# Side-chain swaps in a minibinder against Mediator subunit 21

The target is Mediator of RNA polymerase II transcription subunit 21 from Zymoseptoria tritici.

Target sequence: MDITDAPRTPPEADEREQYSQCVALIGERMFDDAVLLLRNLVAELEGRDRNAIPSKEFMLQEIGALRLLVHGLEGLGRDEEARRKEEEVEMKQLQLELMG

Starting binder sequence: MSPLERLKRKRLREINAEAVSYEEAPLELLSDIILVAIKKLDRAKSLEEVERIVAQFEEVFAILDAGENEENFEKVREKLKEIAAS

Here is the predicted structure of the unmutated complex.
Amino acid sequence: MDITDAPRTPPEADEREQYSQCVALIGERMFDDAVLLLRNLVAELEGRDRNAIPSKEFMLQEIGALRLLVHGLEGLGRDEEARRKEEEVEMKQLQLELMG
Amino acid sequence: MSPLERLKRKRLREINAEAVSYEEAPLELLSDIILVAIKKLDRAKSLEEVERIVAQFEEVFAILDAGENEENFEKVREKLKEIAAS
Repeated sequence: MDITDAPRTPPEADEREQYSQCVALIGERMFDDAVLLLRNLVAELEGRDRNAIPSKEFMLQEIGALRLLVHGLEGLGRDEEARRKEEEVEMKQLQLELMG
Repeated sequence: MSPLERLKRKRLREINAEAVSYEEAPLELLSDIILVAIKKLDRAKSLEEVERIVAQFEEVFAILDAGENEENFEKVREKLKEIAAS
């Protein structure tokens, strides 16, 4: 059976769809699952930033995903991890301001 | 699950689905929308209060329907501050 690549079609899970899935899991109080997906989403977004010219749009996407991750960690009661991630958000917000 | 909790989950899914439809909106703004919605809906104590909260987010989406641009993103940010404070 021939399985033909369709490289022109984006992957099923784009950033907004993954984000929607993470919010749905948070709404269902499935914080463990939400945090796992959010760590993957953040890693994907940060990887794209390294491979391209930094932009305000990329930074805003990373900040949005990180803020959801902070929420998920707080939902698990992992407050020290949530604080460390919130510090990352603050550093990215400062970086965003310096990009003018 | 209680009827109140069922309505909260349904409305949050609807708010999320609409928020992500604004493809030019920054993800950070969409995160702000969803996080405020979660906080408000979690504290709602009646079906009537849930519907009032949903109406506030309909106003948010009306701003984005008028245009996905920097001016309107700022209007959404201001509206979200009002919702969070109410």

All structures and outcomes here are computed rather than measured, with each effect judged by comparing predicted interfaces.

## Trial 1: R13H + D32W

With R13H + D32W, the binder ranks worse than the starting design, which remains the parent sequence for the next swaps. In the binder's first helix, Arg13 forms a salt bridge with target Glu28, where His13 offers only a hydrogen bond. In the second helix, Trp32 gives up the salt bridge from Asp32 to target Arg67 and finds no lasting partner. Binder Ser31 also loses its hydrogen bond to the backbone of target Gly64. Lost charge pairing is a plausible cause, though the cost cannot be assigned to either swap.

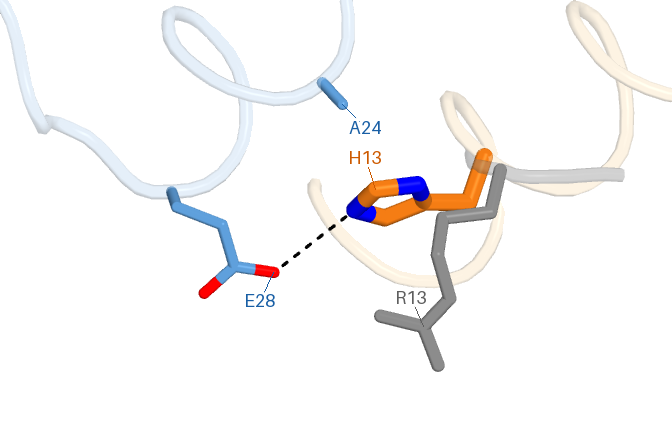
R13H is shown near target Ala24 and Glu28, with the old side chain in gray, the new one in orange and target residues in blue. Each close-up shows one of several predicted models, with close polar atoms joined by dashes; the description keeps to bonds found in a majority of the models.

## Trial 2: R9I + S31A

Predicted binding is about the same with R9I + S31A, so the parent sequence stays. On the first helix, Ile9 trades the salt bridge between Arg9 and target Glu28 for simple packing against target Gly27 and Glu28. Binder Ala31 lacks serine's hydrogen bonds to target Tyr19 and Gly64, and rests against Gly64 and Leu68. Either these polar contacts contribute little here, or the new packing offsets their loss.

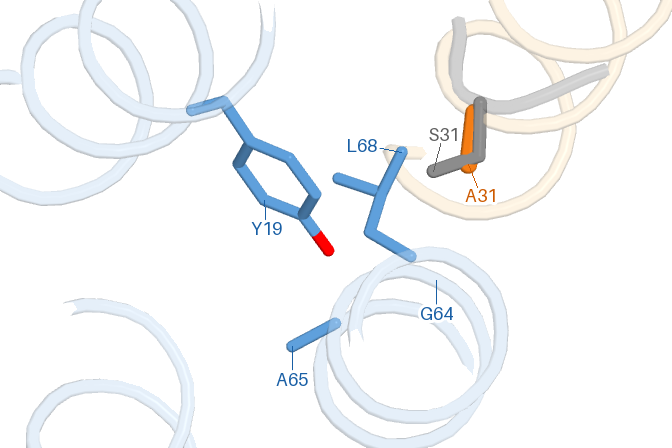
S31A is shown among target Tyr19, Gly64, Ala65 and Leu68.

## Trial 3: R9W

The single swap R9W underperforms in silico and is dropped. Like isoleucine before it, binder Trp9 lies against target Gly27 and Glu28 without a salt bridge. Because the isoleucine variant holds its rank, the missing charge may not be the whole explanation. The bulky ring may fit poorly, or S31A may mask a cost in the previous trial.

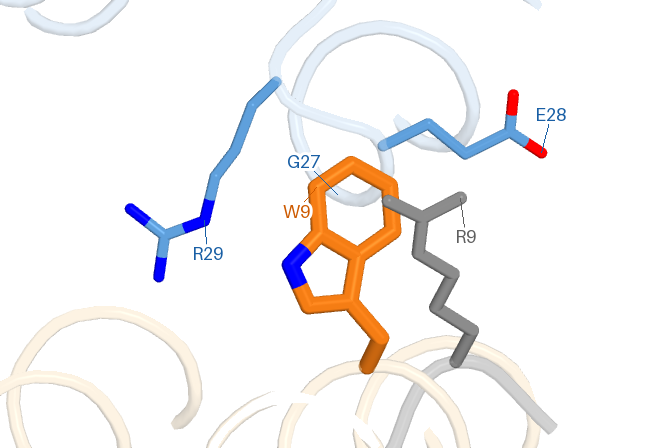
R9W appears beside target Gly27, Glu28 and Arg29.

## Trial 4: N16L + S31P

Predicted affinity rises sharply with N16L + S31P, and this design becomes the parent sequence. On the first helix, Asn16 hydrogen-bonds to target Ser20, whereas Leu16 makes nonpolar contact with target Val23 and Ala24. Binder Pro31 gives up serine's hydrogen bonds but stays against target Tyr19 and Gly64 and adds Leu68. Elsewhere, binder Leu27 reaches target Glu15, and binder Ile38 meets target Ile26.

Both swaps replace polar groups with hydrocarbon, which probably suits this largely nonpolar surface. Interface hydrogen bonds often yield little net gain, since the same groups could bond to water instead. The trial does not show which swap matters more.

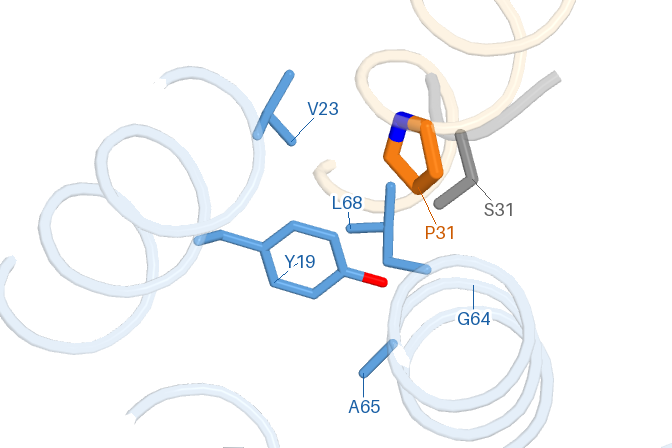
S31P is drawn with target Tyr19, Val23, Gly64, Ala65 and Leu68.

## Trial 5: E18K + D32Q

By the model, E18K + D32Q makes the design less likely to bind, and neither swap is kept. Position 18, on the binder's first helix, has no consistent contact with the target as glutamate or lysine. Binder Gln32 is polar but neutral, and loses the salt bridge to target Arg67. Both trials that remove Asp32 fare worse, which suggests that its charge matters, although each includes another swap.

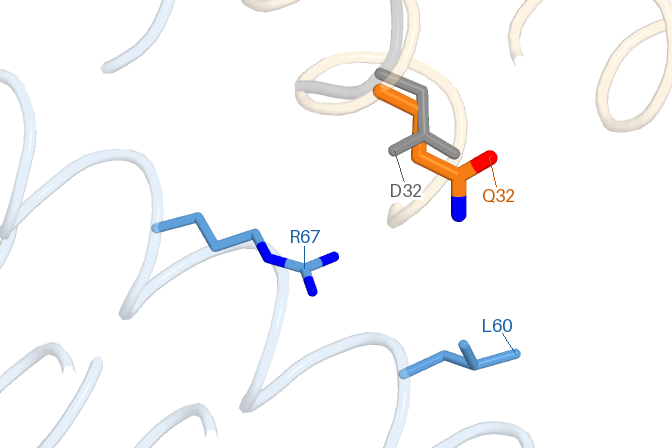
D32Q is shown with target Leu60 and Arg67.

## Trial 6: L27F

L27F ranks far worse than the parent sequence and is discarded. Leu27, at the start of the binder's second helix, nestles among target Glu15, Arg16, Tyr19 and Gln61. Phe27 retains only Arg16 and Gln61, and binder Ile38 parts from target Ile26. In this sequence, the larger, rigid ring seems unable to settle where leucine does.

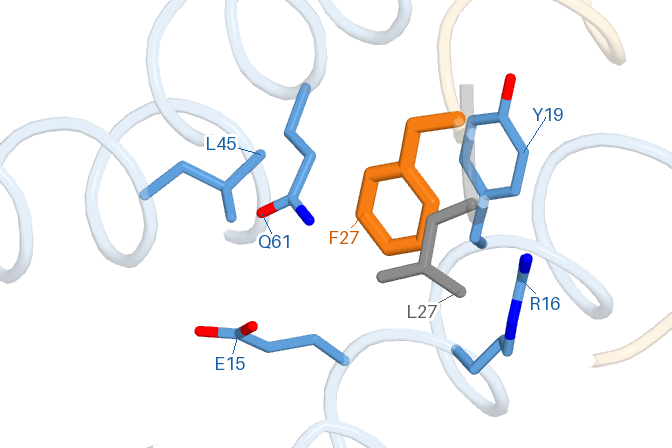
L27F is shown amid target Glu15, Arg16, Tyr19, Leu45 and Gln61.

## Trial 7: L35S

Predicted binding is much weaker with L35S, so leucine stays. From the second helix, Leu35 lies against target Arg67, Leu68 and His71, while the small, polar Ser35 only grazes His71. The binder also shifts on the target. Its Val20 and Pro31 pick up contacts, but its Leu16 and Leu27 lose some, and its Ala25 backbone no longer hydrogen-bonds to target Arg16. Leu35 therefore looks like a hydrophobic anchor that helps position the whole binder.

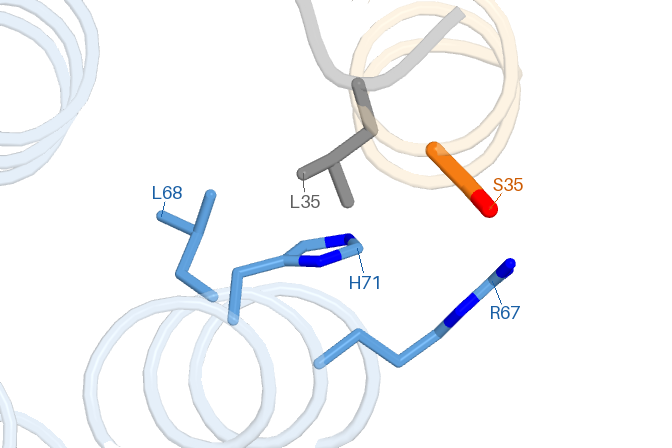
L35S is drawn beside target Arg67, Leu68 and His71.

## Trial 8: I34T

I34T outperforms the parent sequence in silico and is carried forward. On the second helix, Ile34 touches target Val23, whereas Thr34 touches target Leu68. Other contacts rearrange too: binder Val20, Leu30 and Ile38 now meet target Ser20, Tyr19 and His71, respectively, while contacts with target Ala24, Glu15 and Ile26 lapse. Threonine is branched like isoleucine but smaller and more polar, and it may let the helices seat more favorably.

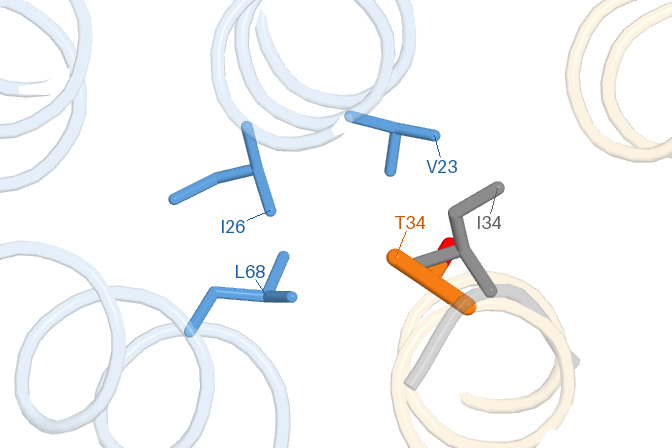
I34T appears with target Val23, Ile26 and Leu68.

## Trial 9: L27F with Thr34 present

When L27F is made in the new parent sequence, predicted affinity again falls steeply, and Leu27 is retained. This time binder Phe27 keeps target Tyr19 and Gln61 but loses Arg16. In both backgrounds the ring reaches only part of the surface that leucine covers, so Thr34 does not appear to relieve the mismatch.

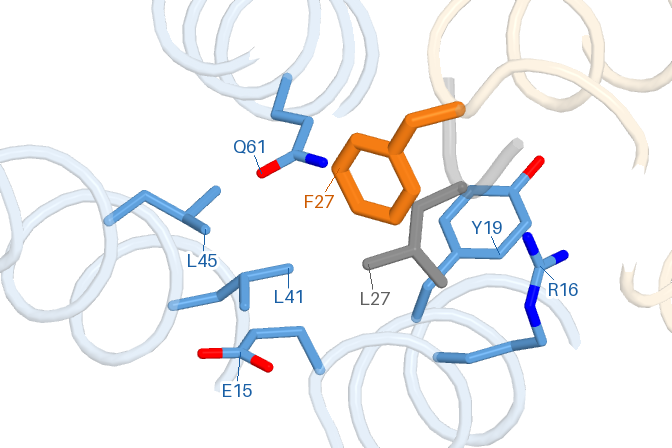
L27F is shown with target Glu15, Arg16, Tyr19, Leu41, Leu45 and Gln61.

## Trial 10: E5A + E28D + L35F

The combination E5A + E28D + L35F underperforms badly in silico and is set aside. On the first helix, Ala5 loses the faint contact that Glu5 makes with target Arg29. On the second, Asp28 sits against target Leu60 just as Glu28 does. Binder Phe35 still meets target Arg67 and His71 but misses Leu68. That lost hydrophobic contact makes L35F the leading suspect, though the trial does not isolate it.

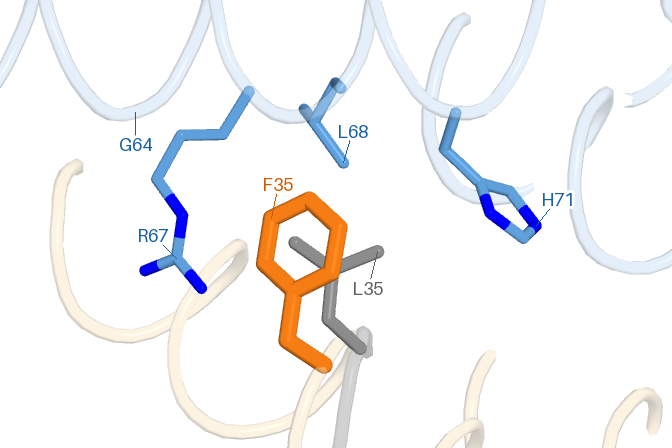
L35F is drawn near target Gly64, Arg67, Leu68 and His71.

## Trial 11: A25Q

A25Q leaves the ranking essentially unchanged and is not adopted. Binder residue 25, in the loop between the first two helices, hydrogen-bonds to target Arg16 through its backbone. Glutamine provides that bond just as alanine does, which probably explains the tolerance.

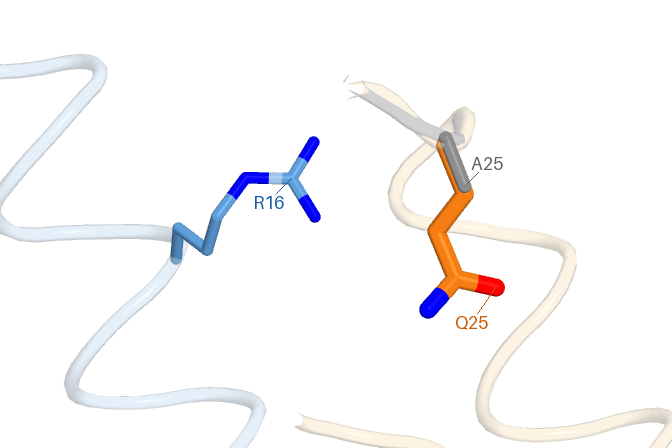
A25Q is shown next to target Arg16.

## Trial 12: E28D

On its own, E28D ranks about level with the parent sequence, which keeps Glu28. The shorter aspartate preserves both the negative charge and the contact with target Leu60. This suggests that the large drop in trial 10 comes from the other swaps or from their combination.

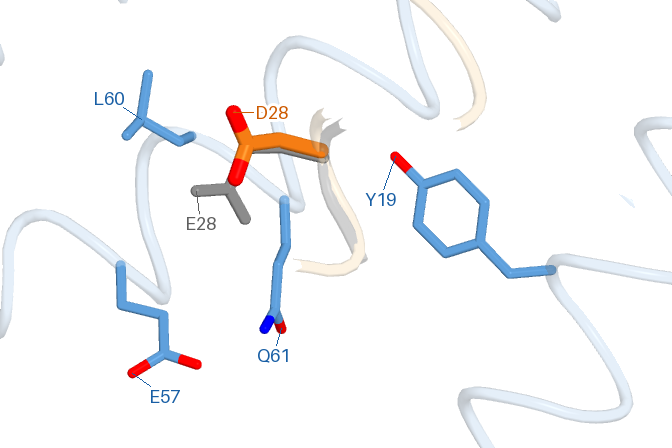
E28D appears with target Tyr19, Glu57, Leu60 and Gln61.

## Trial 13: R9Q + L27V + L30F

Predicted binding is weaker with R9Q + L27V + L30F, and the parent sequence stands. Binder Arg9 now lies against the like-charged target Arg29. Gln9 removes that pairing but only brushes target Glu28 and Arg29. Binder Val27 keeps leucine's partners with a smaller side chain.

On the second helix, Leu30 rests against target Tyr19, whereas Phe30 merely skims target Arg16, Tyr19, Ser20 and Val23. Looser packing around Tyr19 may outweigh both the relief of charge repulsion and a new contact between binder Val20 and target Val23, but the three effects cannot be separated.

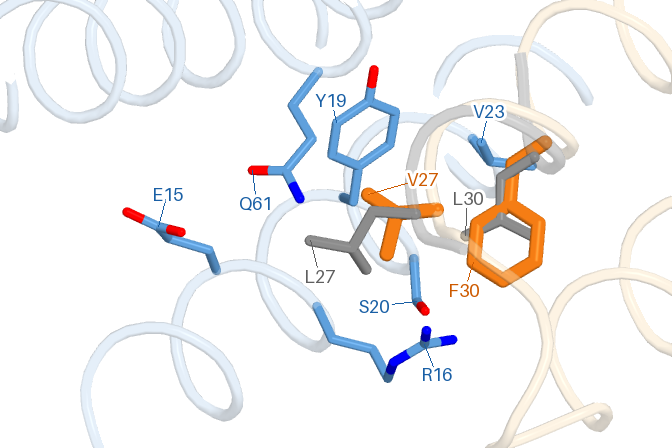
L27V and L30F are shown among target Glu15, Arg16, Tyr19, Ser20, Val23 and Gln61.

## Trial 14: T34V

With T34V the design is less likely to bind, by the model, so Thr34 remains. Valine has nearly threonine's shape, with a methyl group in place of the hydroxyl. Binder Val34 keeps target Leu68 and adds target Val23, which binder Val20 and Leu30 now touch as well.

The contacts do not explain the decline. Since threonine ranks above both isoleucine and valine, its polarity may matter more than its size, although no hydrogen bond from it to the target is seen.

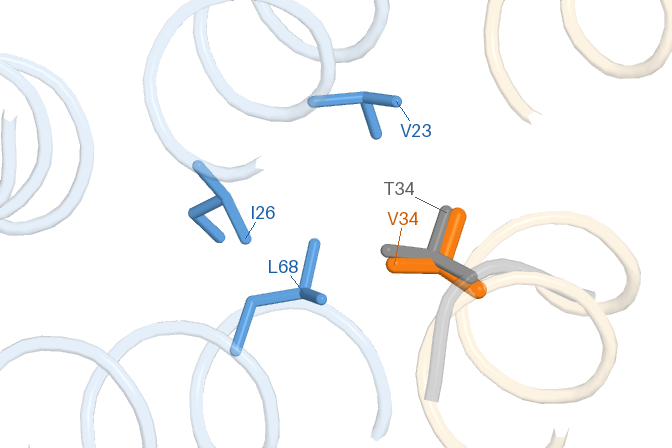
T34V is drawn with target Val23, Ile26 and Leu68.

## Trial 15: E24L + L27F + P31S

E24L + L27F + P31S ranks better, and all three swaps enter the parent sequence. In the binder's loop, Glu24 has no stable partner and Leu24 only just reaches target Arg16. Binder Phe27 now holds target Arg16, Tyr19 and Gln61, extends to Leu45, and hydrogen-bonds to Tyr19 through its backbone. Binder Ser31 restores the hydrogen bonds to target Tyr19 and Gly64 while keeping Leu68.

Elsewhere, binder Val20, Glu23 and Pro26 gain packing against target Val23, Arg16 and Leu60, respectively. Binder Arg9 and Ile38 lose theirs against target Arg29 and His71.

Both earlier L27F trials have proline at position 31, about one helical turn away. Serine there may give the ring the room or backbone freedom to fit, though a contribution from Leu24 cannot be excluded. A swap's effect can depend strongly on its neighbors.

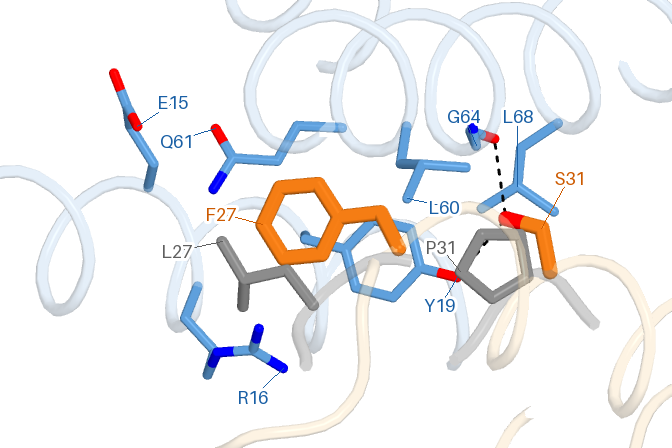
L27F and P31S appear with target Glu15, Arg16, Tyr19, Leu60, Gln61, Gly64 and Leu68.

## Trial 16: E5Y + A25V + S31I

Predicted affinity falls a long way with E5Y + A25V + S31I, and none of the swaps is kept. Binder Tyr5 adds only a glancing contact with target Arg29, and binder Val25 makes a backbone hydrogen bond to target Arg16, which Ala25 now scarcely reaches.

Binder Ile31 still touches target Tyr19 and Gly64 but loses serine's hydrogen bonds and the contact with Leu68. Binder Glu23 and Phe27 also lose their packing against target Arg16, and binder Pro26 leaves target Leu60. A bulky, branched residue facing Gly64 may pry this region apart, though S31I is not tested alone.

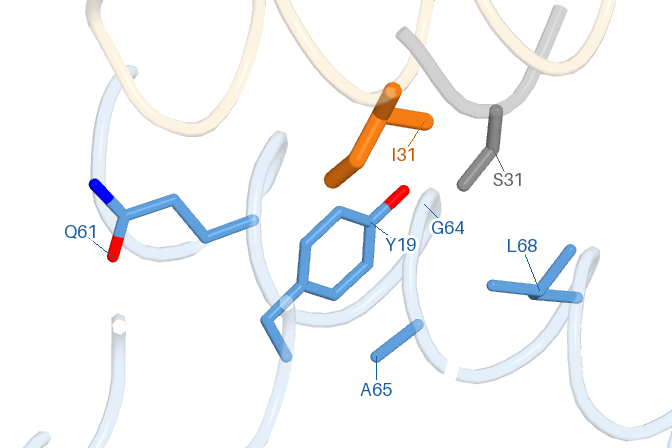
S31I is shown among target Tyr19, Gln61, Gly64, Ala65 and Leu68.

## The final design: N16L + E24L + L27F + I34T

The best design overall comes from trial 15. It ranks far better than the start, and its interface is predicted with confidence. Position 31 has returned to its original serine.

Final binder sequence: MSPLERLKRKRLREILAEAVSYELAPFELLSDITLVAIKKLDRAKSLEEVERIVAQFEEVFAILDAGENEENFEKVREKLKEIAAS

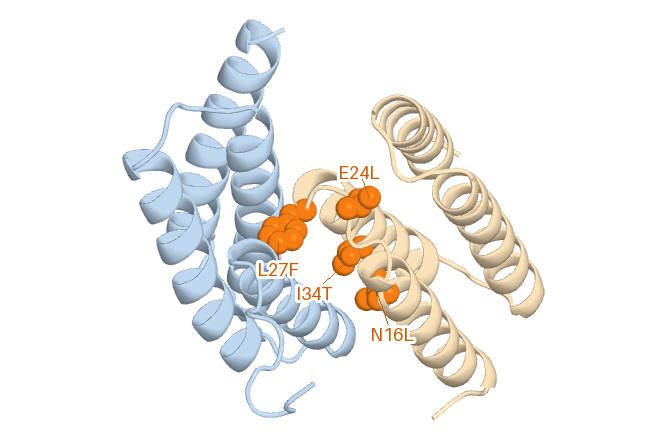
The whole final complex is shown with the target in pale blue, the binder in pale orange and side chains that differ from the start as orange spheres.

## What this target wants from a binder

The predictions favor a closely fitted, largely hydrophobic interface built on the binder's second helix. Leucine is preferred at position 35, against target Arg67, Leu68 and His71, and threonine at 34, beside target Leu68. Binder Leu30 and positions 27 and 31 gather around target Tyr19. The latter two seem best chosen together: leucine at 27 suits Pro31, while the top design combines Phe27 with the small, hydrogen-bonding Ser31 and with Leu24. On the first helix, nonpolar Leu16 and Val20 cover target Val23.

Around this core, the favored design pairs binder Asp32 with target Arg67, binder Arg13 with target Glu28, and binder Asp42 with target Arg29. Support for the first two comes only from combined swaps, and the third is untested. Glutamine at binder position 25 and aspartate at 28 are tolerated where tried.

The predictions disfavor serine at binder position 35, isoleucine or valine at 34, tryptophan at 9, and Phe27 alongside Pro31. With less certainty, they also argue against phenylalanine at 30 or 35, isoleucine at 31, and removing the negative charge at 32.